The target was a bacterial SLATT domain-containing protein.

Target sequence: MFDKNKLLDKCEAMTLLCTKASTHWNIIKIWFQIPLVITSSAMCIINSISEDANAMKIPNIVVNAVSVLIMSLNNSIKAGEKFEIFKKLSTQFMVLSQEIEGIEEEITKEKADLLVLKYDNLITDCAFEEIPEKYKLLVASKYSEAERHVPIQINGTIGNVIKKVNGINYQINNNIV

Starting minibinder sequence: SSPDLAMARKIIQKLAGLVAFAKKKAEKPSGENRKKGMKNLAIFEQRFKRLVESFEEEEAAAN

Predicted starting complex, target first:
């Protein structure tokens, strides 16, 4: 049986989570850009002030080395790429939630299965390990406290205590809890 | 977060003043040093523009 409100709640929660994840990675991207601007300004000033290339040789080497290190770290972390991925996912979940919200009548099982498949495909594209735990907890707690449905992928943030108390990790029935 | 974005805003405002200072220094009238200064200024201005764009995009998203 298709539960419109369950899927809608999950899509809205994922939209919010992906928005917060995209913000996180954009802030990291900004913090890489700031030092690169600083090193570029230093290079500009060093090379504009002195006409003696030998006097500026060591300052130039040091600033270039720092710039290369910053660029190497930036390329390894890929904050800009992660920002764009989560931004796109947030938009895709939002569009899906709007499609679900517009349903006012009973729908066929085939259409319901298609909507669930769209959601599952977006979930598959979501790199949850790249989302800070504080945002998973924030979103999961917000929806749980409002007695709304929580995506299973972040429900473990709330339910970790229950599983640890039982001492054994196992699936509870076929229900996603 | 909001605090990190507020700090970035303050830093970006100070960097805007640094851009103006570096541009004035790179406009010296002659020679090979001017060419090197203008090349470095172009890189500096490009990186500062990208930083501002990233910051403004995040400000718009934060409301």
């Amino acid at each position: 049986m298709f539960d419109k409100n369950k899927l809608l709640d999950k899509c809205e929660a994922m939209t919010l989570l992906c928005t917060k994840a995209s913000t996180h990675w954009n802030i990291i991207k900004i913090w890489f850009q700031i030092p690169l601007v600083i090193t570029s300004s230093a290079m500009c000033i060093i090379n504009s002030i002195s006409e003696d290339a030998n006097a500026m040789k060591i300052p130039n080497i040091v600033v270039n080395a720092v710039s290369v290190l910053i660029m190497s770290l930036n390329n390894s972390i890929k904050a800009g790429e992660k920002f764009e991925i989560f931004k796109k996912l947030s938009t895709q979940f939002m569009v899906l939630s709007q499609e679900i919200e517009g349903i006012e009548e009973e729908i066929t099982k085939e259409k319901a299965d298609l909507l669930v498949l769209k959601y599952d495909n977006l979930i598959t594209d979501c790199a949850f390990e790249e989302i800070p735990e504080k945002y998973k907890l924030l979103v999961a707690s917000k929806y749980s406290e409002a007695e709304r449905h929580v995506p299973i992928q972040i429900n473990g943030t709330i339910g970790n205590v229950i599983k640890k108390v039982n001492g054994i990790n196992y699936q509870i029935n076929n229900n996603i809890v | 977060s909001s605090p990190d974005l507020a700090m970035a805003r303050k830093i970006i405002q100070k960097l805007a003043g640094l851009v103006a200072f570096a541009k004035k220094k790179a406009e010296k009238p002659s020679g090979e040093n001017r060419k090197k200064g203008m090349k470095n200024l172009a890189i500096f201005e490009q990186r500062f523009k990208r930083l501002v764009e990233s910051f403004e995009e995040e400000e718009a998203a934060a409301n």

All structures and outcomes below are computed predictions, and none was measured in an experiment.

The first candidate, L51T, ranked worse than the starting design, which remained the parent sequence. On the binder's second helix, L51 had nestled among target residues I30, Q33, I34 and V37. With threonine there, the binder could not be placed reliably on the target. A shorter, partly polar side chain was probably a poor match for this mostly hydrophobic patch.

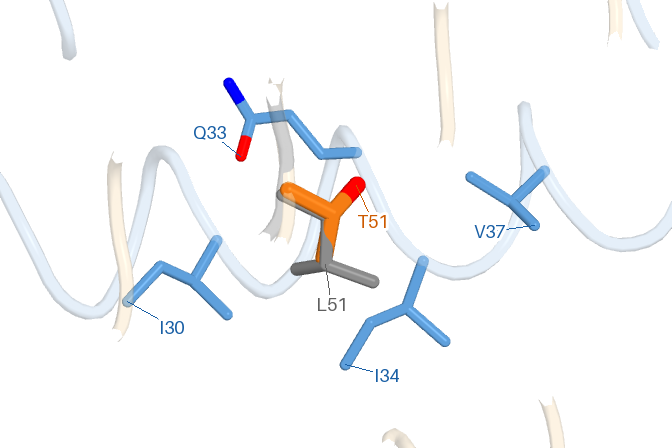
Binder edit L51T beside target I30, Q33, I34 and V37, with the old side chain gray, the new one orange and target residues blue. In every panel, a dashed line is a polar contact in that particular model; the discussion ignores those that don't recur across predictions.

N40V/L51T also ranked below the parent sequence. Binder N40, further up the second helix, had rested against target M43 and C44, but this candidate had no dependable binding geometry. Valine did not rescue L51T, and its own effect could not be separated out.

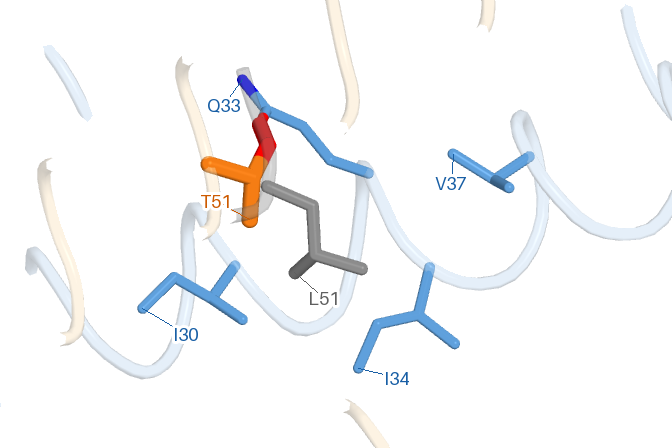
The L51T edit of this pair, with target I30, Q33, I34 and V37.

E58A ranked far better and became the parent sequence. Near the end of the binder's second helix, E58 had hydrogen-bonded to target T23 and N26, whereas alanine only grazed target N26 and I30. Lost hydrogen bonds would not explain a gain. One possibility is that they had never repaid the cost of stripping water from a charged group and holding a flexible side chain still.

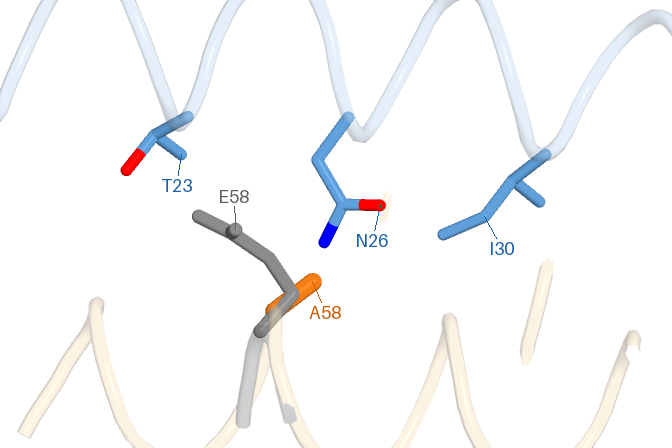
Binder edit E58A near target T23, N26 and I30.

S2E/S54E was expected to reduce affinity sharply and was dropped. Binder position 2 made no lasting contact in either form. Binder S54 had touched target I30 and hydrogen-bonded to Q33 and, through its backbone, to N26; glutamate lay against target K29 instead. Although binder F55 reached target I30, binder R47 lost its packing with target L36, and binder E57 lost both target F83 and its salt bridge to K87. The larger residue at 54 plausibly disturbed the helix's seating, though it was not tried alone.

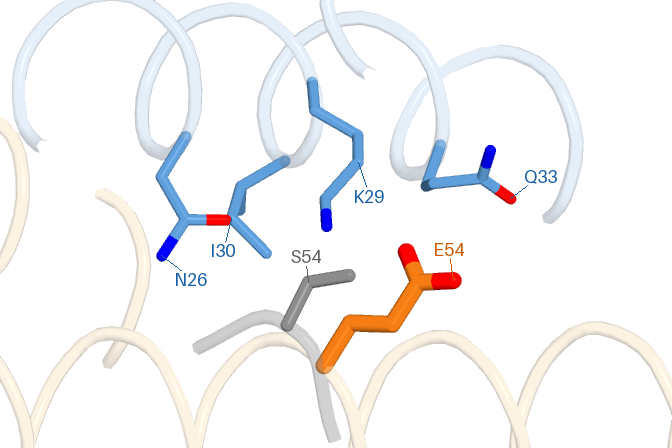
Binder edit S54E among target N26, K29, I30 and Q33.

With K25L/R50D the ranking improved, and both edits were carried forward. On the binder's first helix, K25 had only brushed target S48, while leucine reached target I45 and I49, natural partners for an aliphatic side chain. Binder position 50 went from a marginal contact with target Q33 to a backbone hydrogen bond with it. Either edit could have supplied the benefit.

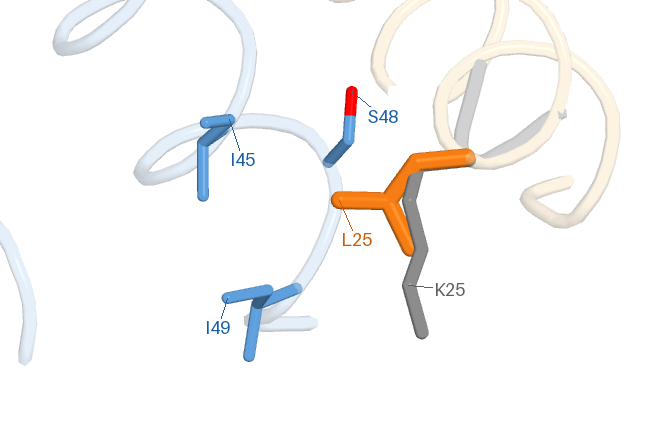
Binder edit K25L alongside target I45, S48 and I49.

I11T/A58I ranked far worse than the new parent sequence. Binder I11, on the first helix, had leaned on target W31 and I34, and threonine held neither. The contacts of binder M7 with target W31 and binder F48 with target V37 also disappeared. Binder I58 did gain packing against target N26, I27 and I30, so either this failed to offset the hydrophobic losses or the added bulk was itself harmful.

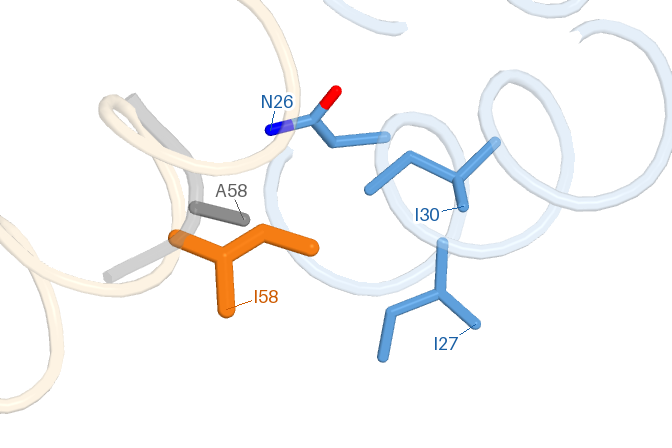
Binder edit A58I with target N26, I27 and I30.

A large drop in affinity was predicted for L25A/L51R, which gave no trustworthy bound arrangement. Alanine removed most of the binder side chain that had covered target I45 and I49. Arginine put a charge where binder L51 had met target Q33, I34 and V37. Both changes looked unfavorable for hydrophobic packing, but their shares were unknown.

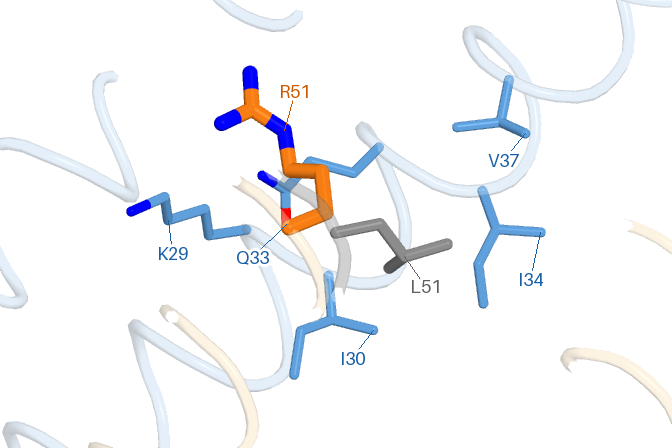
Binder edit L51R, overlaid on the parent sequence's pose, with target K29, I30, Q33, I34 and V37.

The candidate L41K/A58I ranked far worse too. Binder L41 had sat against target C44, and binder A58 had lightly touched target N26 and I30. No reliable complex emerged, leaving no new contacts to interpret. Burying a lysine could have been costly, but A58I had now appeared in two poorly ranked pairs and was also suspect.

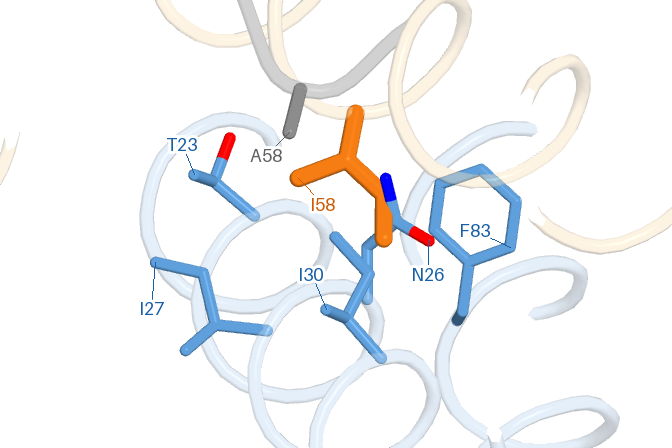
Binder edit A58I, superimposed on the parent sequence's pose, near target T23, N26, I27, I30 and F83.

I11W/L51N was expected to weaken binding greatly, so the parent sequence stood. Binder W11 kept target W31 and I34 and added I38, while binder A8 and L15 gained contacts with target W31 and I34, respectively. Binder N51, however, retained only target Q33, giving up I34 and V37, and the backbone bond from binder D50 vanished. Given L51T, a polar residue at 51 seemed the likelier cause, although the tryptophan could have contributed.

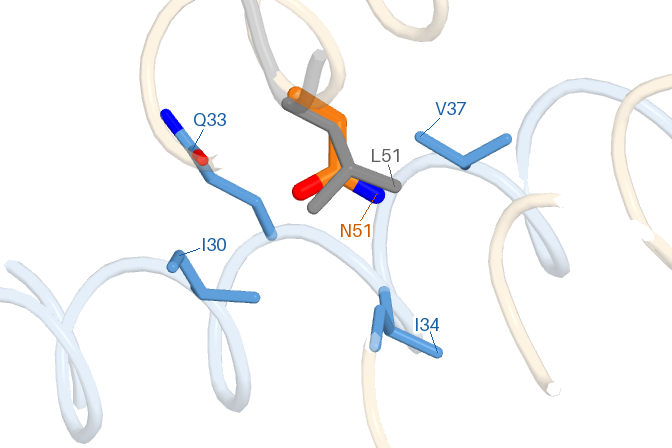
Binder edit L51N facing target I30, Q33, I34 and V37.

A8I/N40D ranked better, and the pair entered the parent sequence. Binder A8, on the first helix, had scarcely reached target I30 and I34; isoleucine fitted against both and against W31. Binder D40 kept the asparagine's contacts with target M43 and C44 and added a hydrogen bond to N47, whose amide can donate to a carboxylate. Fuller hydrophobic coverage and the new bond were both plausible contributors.

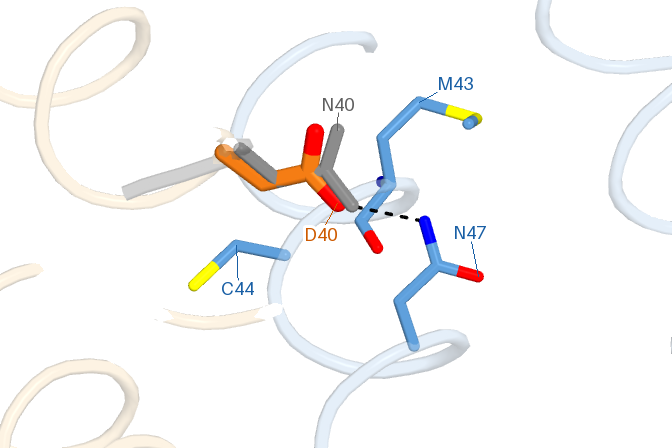
Binder edit N40D next to target M43, C44 and N47.

For F21K/A26G, the prediction was reduced affinity. The ring of binder F21 had covered target I45, whereas lysine found no stable partner. Binder position 26 skimmed target S48 as either alanine or glycine. Binder L25 also lost target I45, and P29 in the binder's loop lost target S48. Uncovering the isoleucine probably hurt, and glycine may have loosened the end of the first helix.

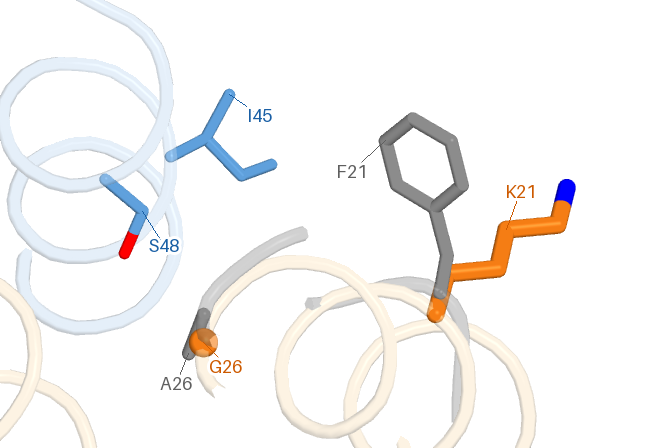
Binder edits F21K and A26G with target I45 and S48.

I11L/F44A was expected to enhance affinity and was kept. Binder L11 held target W31 and I34, as isoleucine had. On the second helix, binder F44 had spanned target V37, S40 and S41, while alanine met only S40. Binder R47 lost its hydrogen bond to target S40, and binder L51 lost target V37. In exchange, binder L15 gained target I34 and I38, and binder L18 also gained I38. Removing the bulky ring may have let the first helix settle closer, though the leucine could also have driven the repacking.

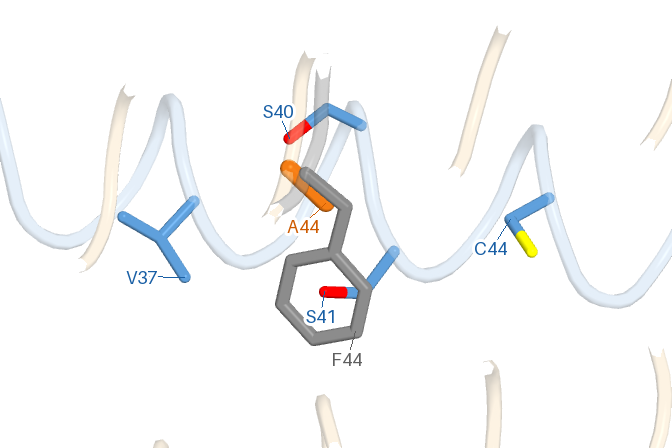
Binder edit F44A opposite target V37, S40, S41 and C44.

A22Y ranked worse than this updated parent sequence. Binder A22, on the first helix, had fitted against target C44 and I45; tyrosine contacted S41 and I45. Binder R47 recovered its bond to target S40, but binder L18 lost target I38 and S41, and binder F21 lost target I45. The large ring apparently displaced its neighbors at a site where a methyl group had been enough.

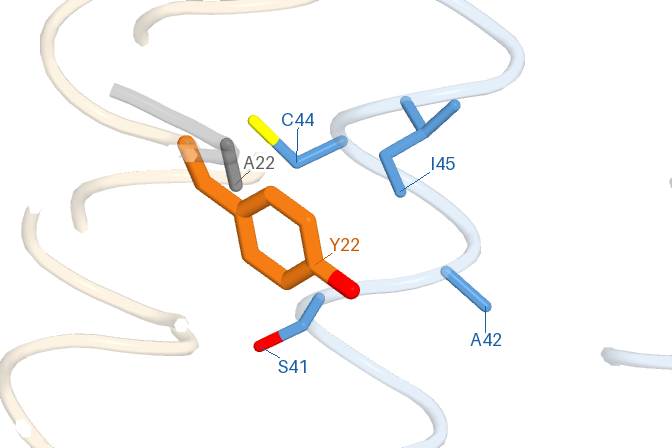
Binder edit A22Y beside target S41, A42, C44 and I45.

E57W left the ranking essentially unchanged and was not adopted. Late in the binder's second helix, E57 had lain against target F83 and K87 and formed a salt bridge with the lysine. Tryptophan kept both neighbors and added target S22, T23 and N26, but could not form the bridge. The wider contact may simply have balanced the lost charge pair.

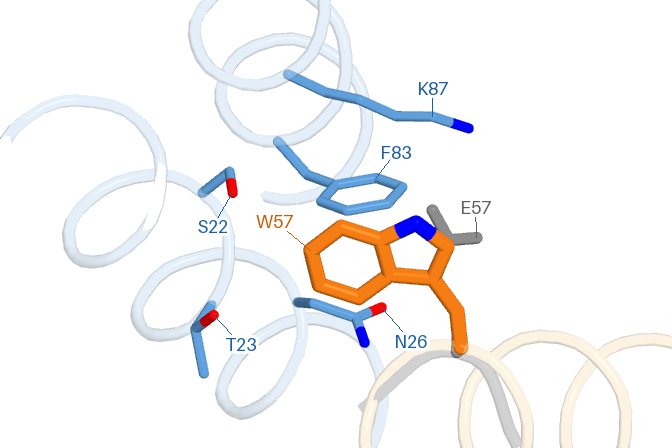
Binder edit E57W amid target S22, T23, N26, F83 and K87.

L41R/F55P ranked far below the parent sequence. Binder R41 kept only a trace of leucine's contact with target C44, while binder P55 engaged target I30 more than phenylalanine had. Binder A22 gained target S41, and binder R47 and L51 gained target V37. Yet binder I8, L11 and L15 lost target W31, I34 and V37, respectively. Proline interrupts a helix's backbone hydrogen bonding and could have shifted the binder, and a charge at 41 may have added to the damage.

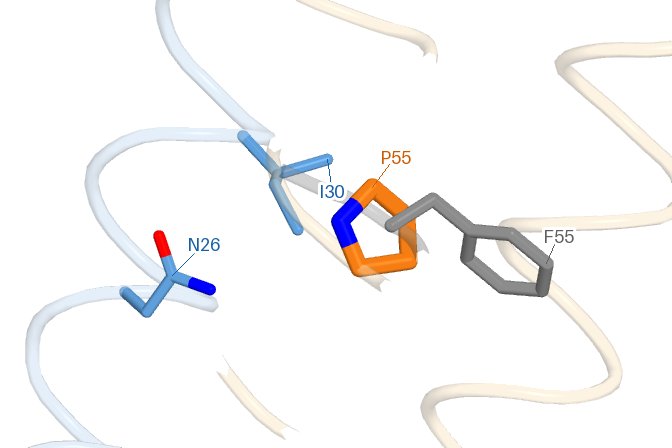
Binder edit F55P near target N26 and I30.

R47Q was expected to make little difference to affinity, and the parent sequence kept arginine. Midway along the binder's second helix, R47 had contacted target L36 and hydrogen-bonded to its backbone. Glutamine preserved the packing and bonded to target S40 instead, which looked like an even trade.

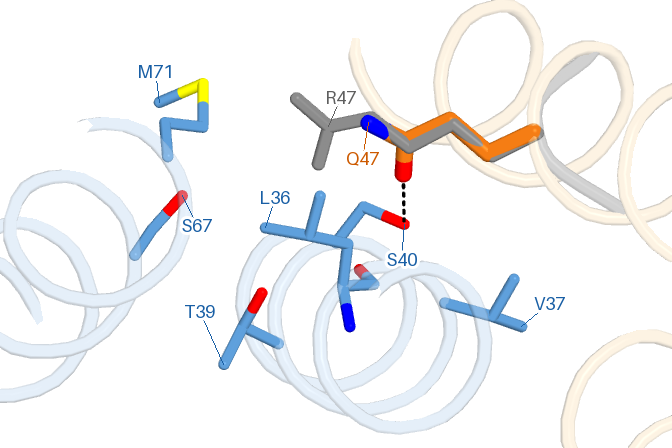
Binder edit R47Q with target L36, V37, T39, S40, S67 and M71.

The pair D40E/L41Y ranked about level with the parent sequence and was not carried forward. Binder E40 stayed against target M43 and C44 without the bond to N47, binder Y41 made only glancing contact with target C44, and binder P29 left target S48. The contacts did not explain why these losses cost nothing apparent, but the result suggested that none was essential.

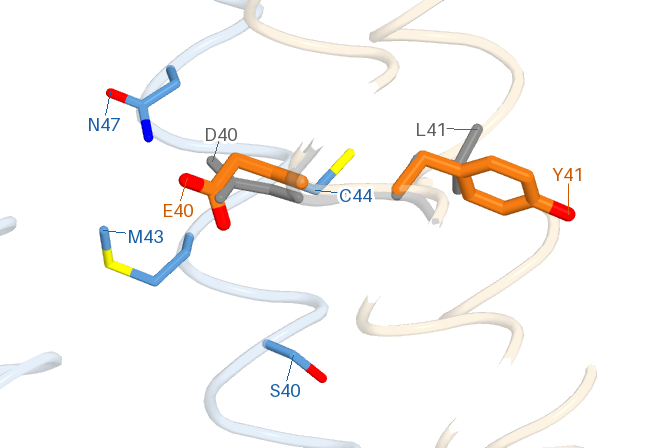
Binder edits D40E and L41Y around target S40, M43, C44 and N47.

Predicted affinity hardly moved with L18W/D50N, so neither edit was retained. Binder position 18 kept target S41 and exchanged I38 for I45, while binder A22 picked up target S41. Binder N50 lacked the backbone bond to target Q33. Trading one isoleucine for another may have preserved similar hydrophobic burial.

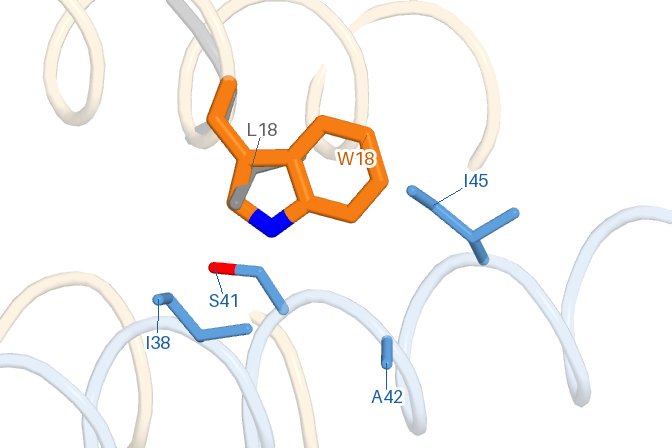
Binder edit L18W alongside target I38, S41, A42 and I45.

R47L/F55W ranked about the same as the parent sequence, which stayed in place. Binder L47 still lay against target L36 but offered no hydrogen bond to its backbone, and binder W55 was as peripheral to target I30 as phenylalanine had been. Together with R47Q, this suggested that position 47 did not need a positive charge.

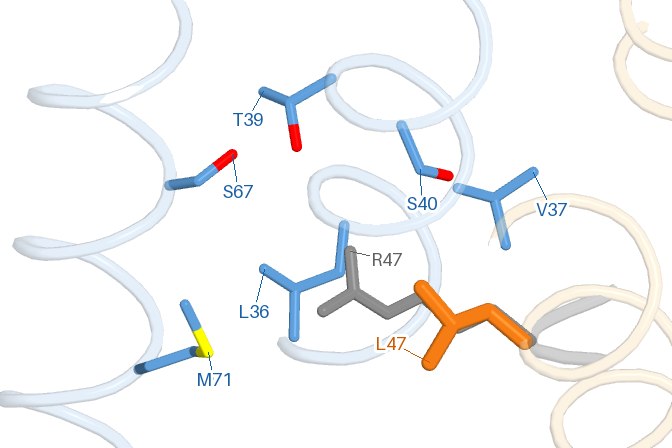
Binder edit R47L near target L36, V37, T39, S40, S67 and M71.

The best design overall came from the I11L/F44A candidate. It carried A8I/I11L/K25L/N40D/F44A/R50D/E58A, ranked far better than the start and had a confidently predicted interface.

Final sequence: SSPDLAMIRKLIQKLAGLVAFAKKLAEKPSGENRKKGMKDLAIAEQRFKDLVESFEEAEAAAN

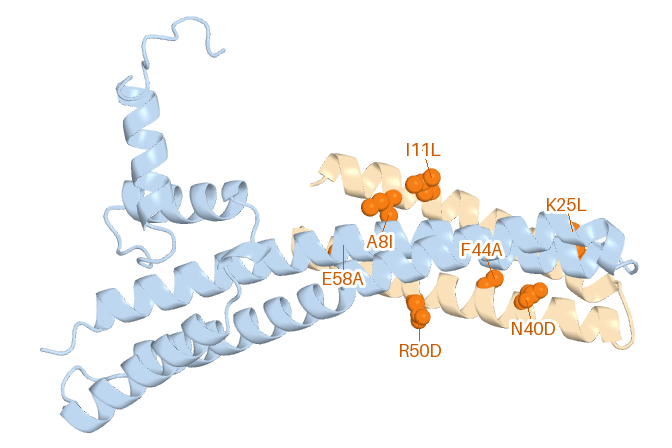
The whole final complex, with the target pale blue, the binder pale orange and side chains that differ from the start as orange spheres.

Overall, the predictions favored a binder that covered the target's hydrophobic helical surface from I30 to I45 with nonpolar side chains. On the binder's first helix, M7, I8 and L11 gathered around target W31, binder L15 and L18 covered target I34, V37 and I38 between them, and binder F21, A22 and L25 surrounded target I45. On the second helix, the clearest preference was for leucine at binder 51, beside target I30, Q33 and I34, with binder F48 and L41 covering target V37 and C44.

Small residues were favored at binder 22 and 58, where single edits supported alanine, and less certainly at 44 and 54, where the evidence came from pairs. Binder D40, R47, D50 and E57 supplied polar interactions, but each could be replaced with little predicted effect. The changes to avoid were polar or charged residues at binder 51, a large ring at 22 and glutamate at 58. Paired edits also cautioned against threonine at 11, lysine at 21, positive charge at 41, glutamate at 54, isoleucine at 58 and proline within the second helix.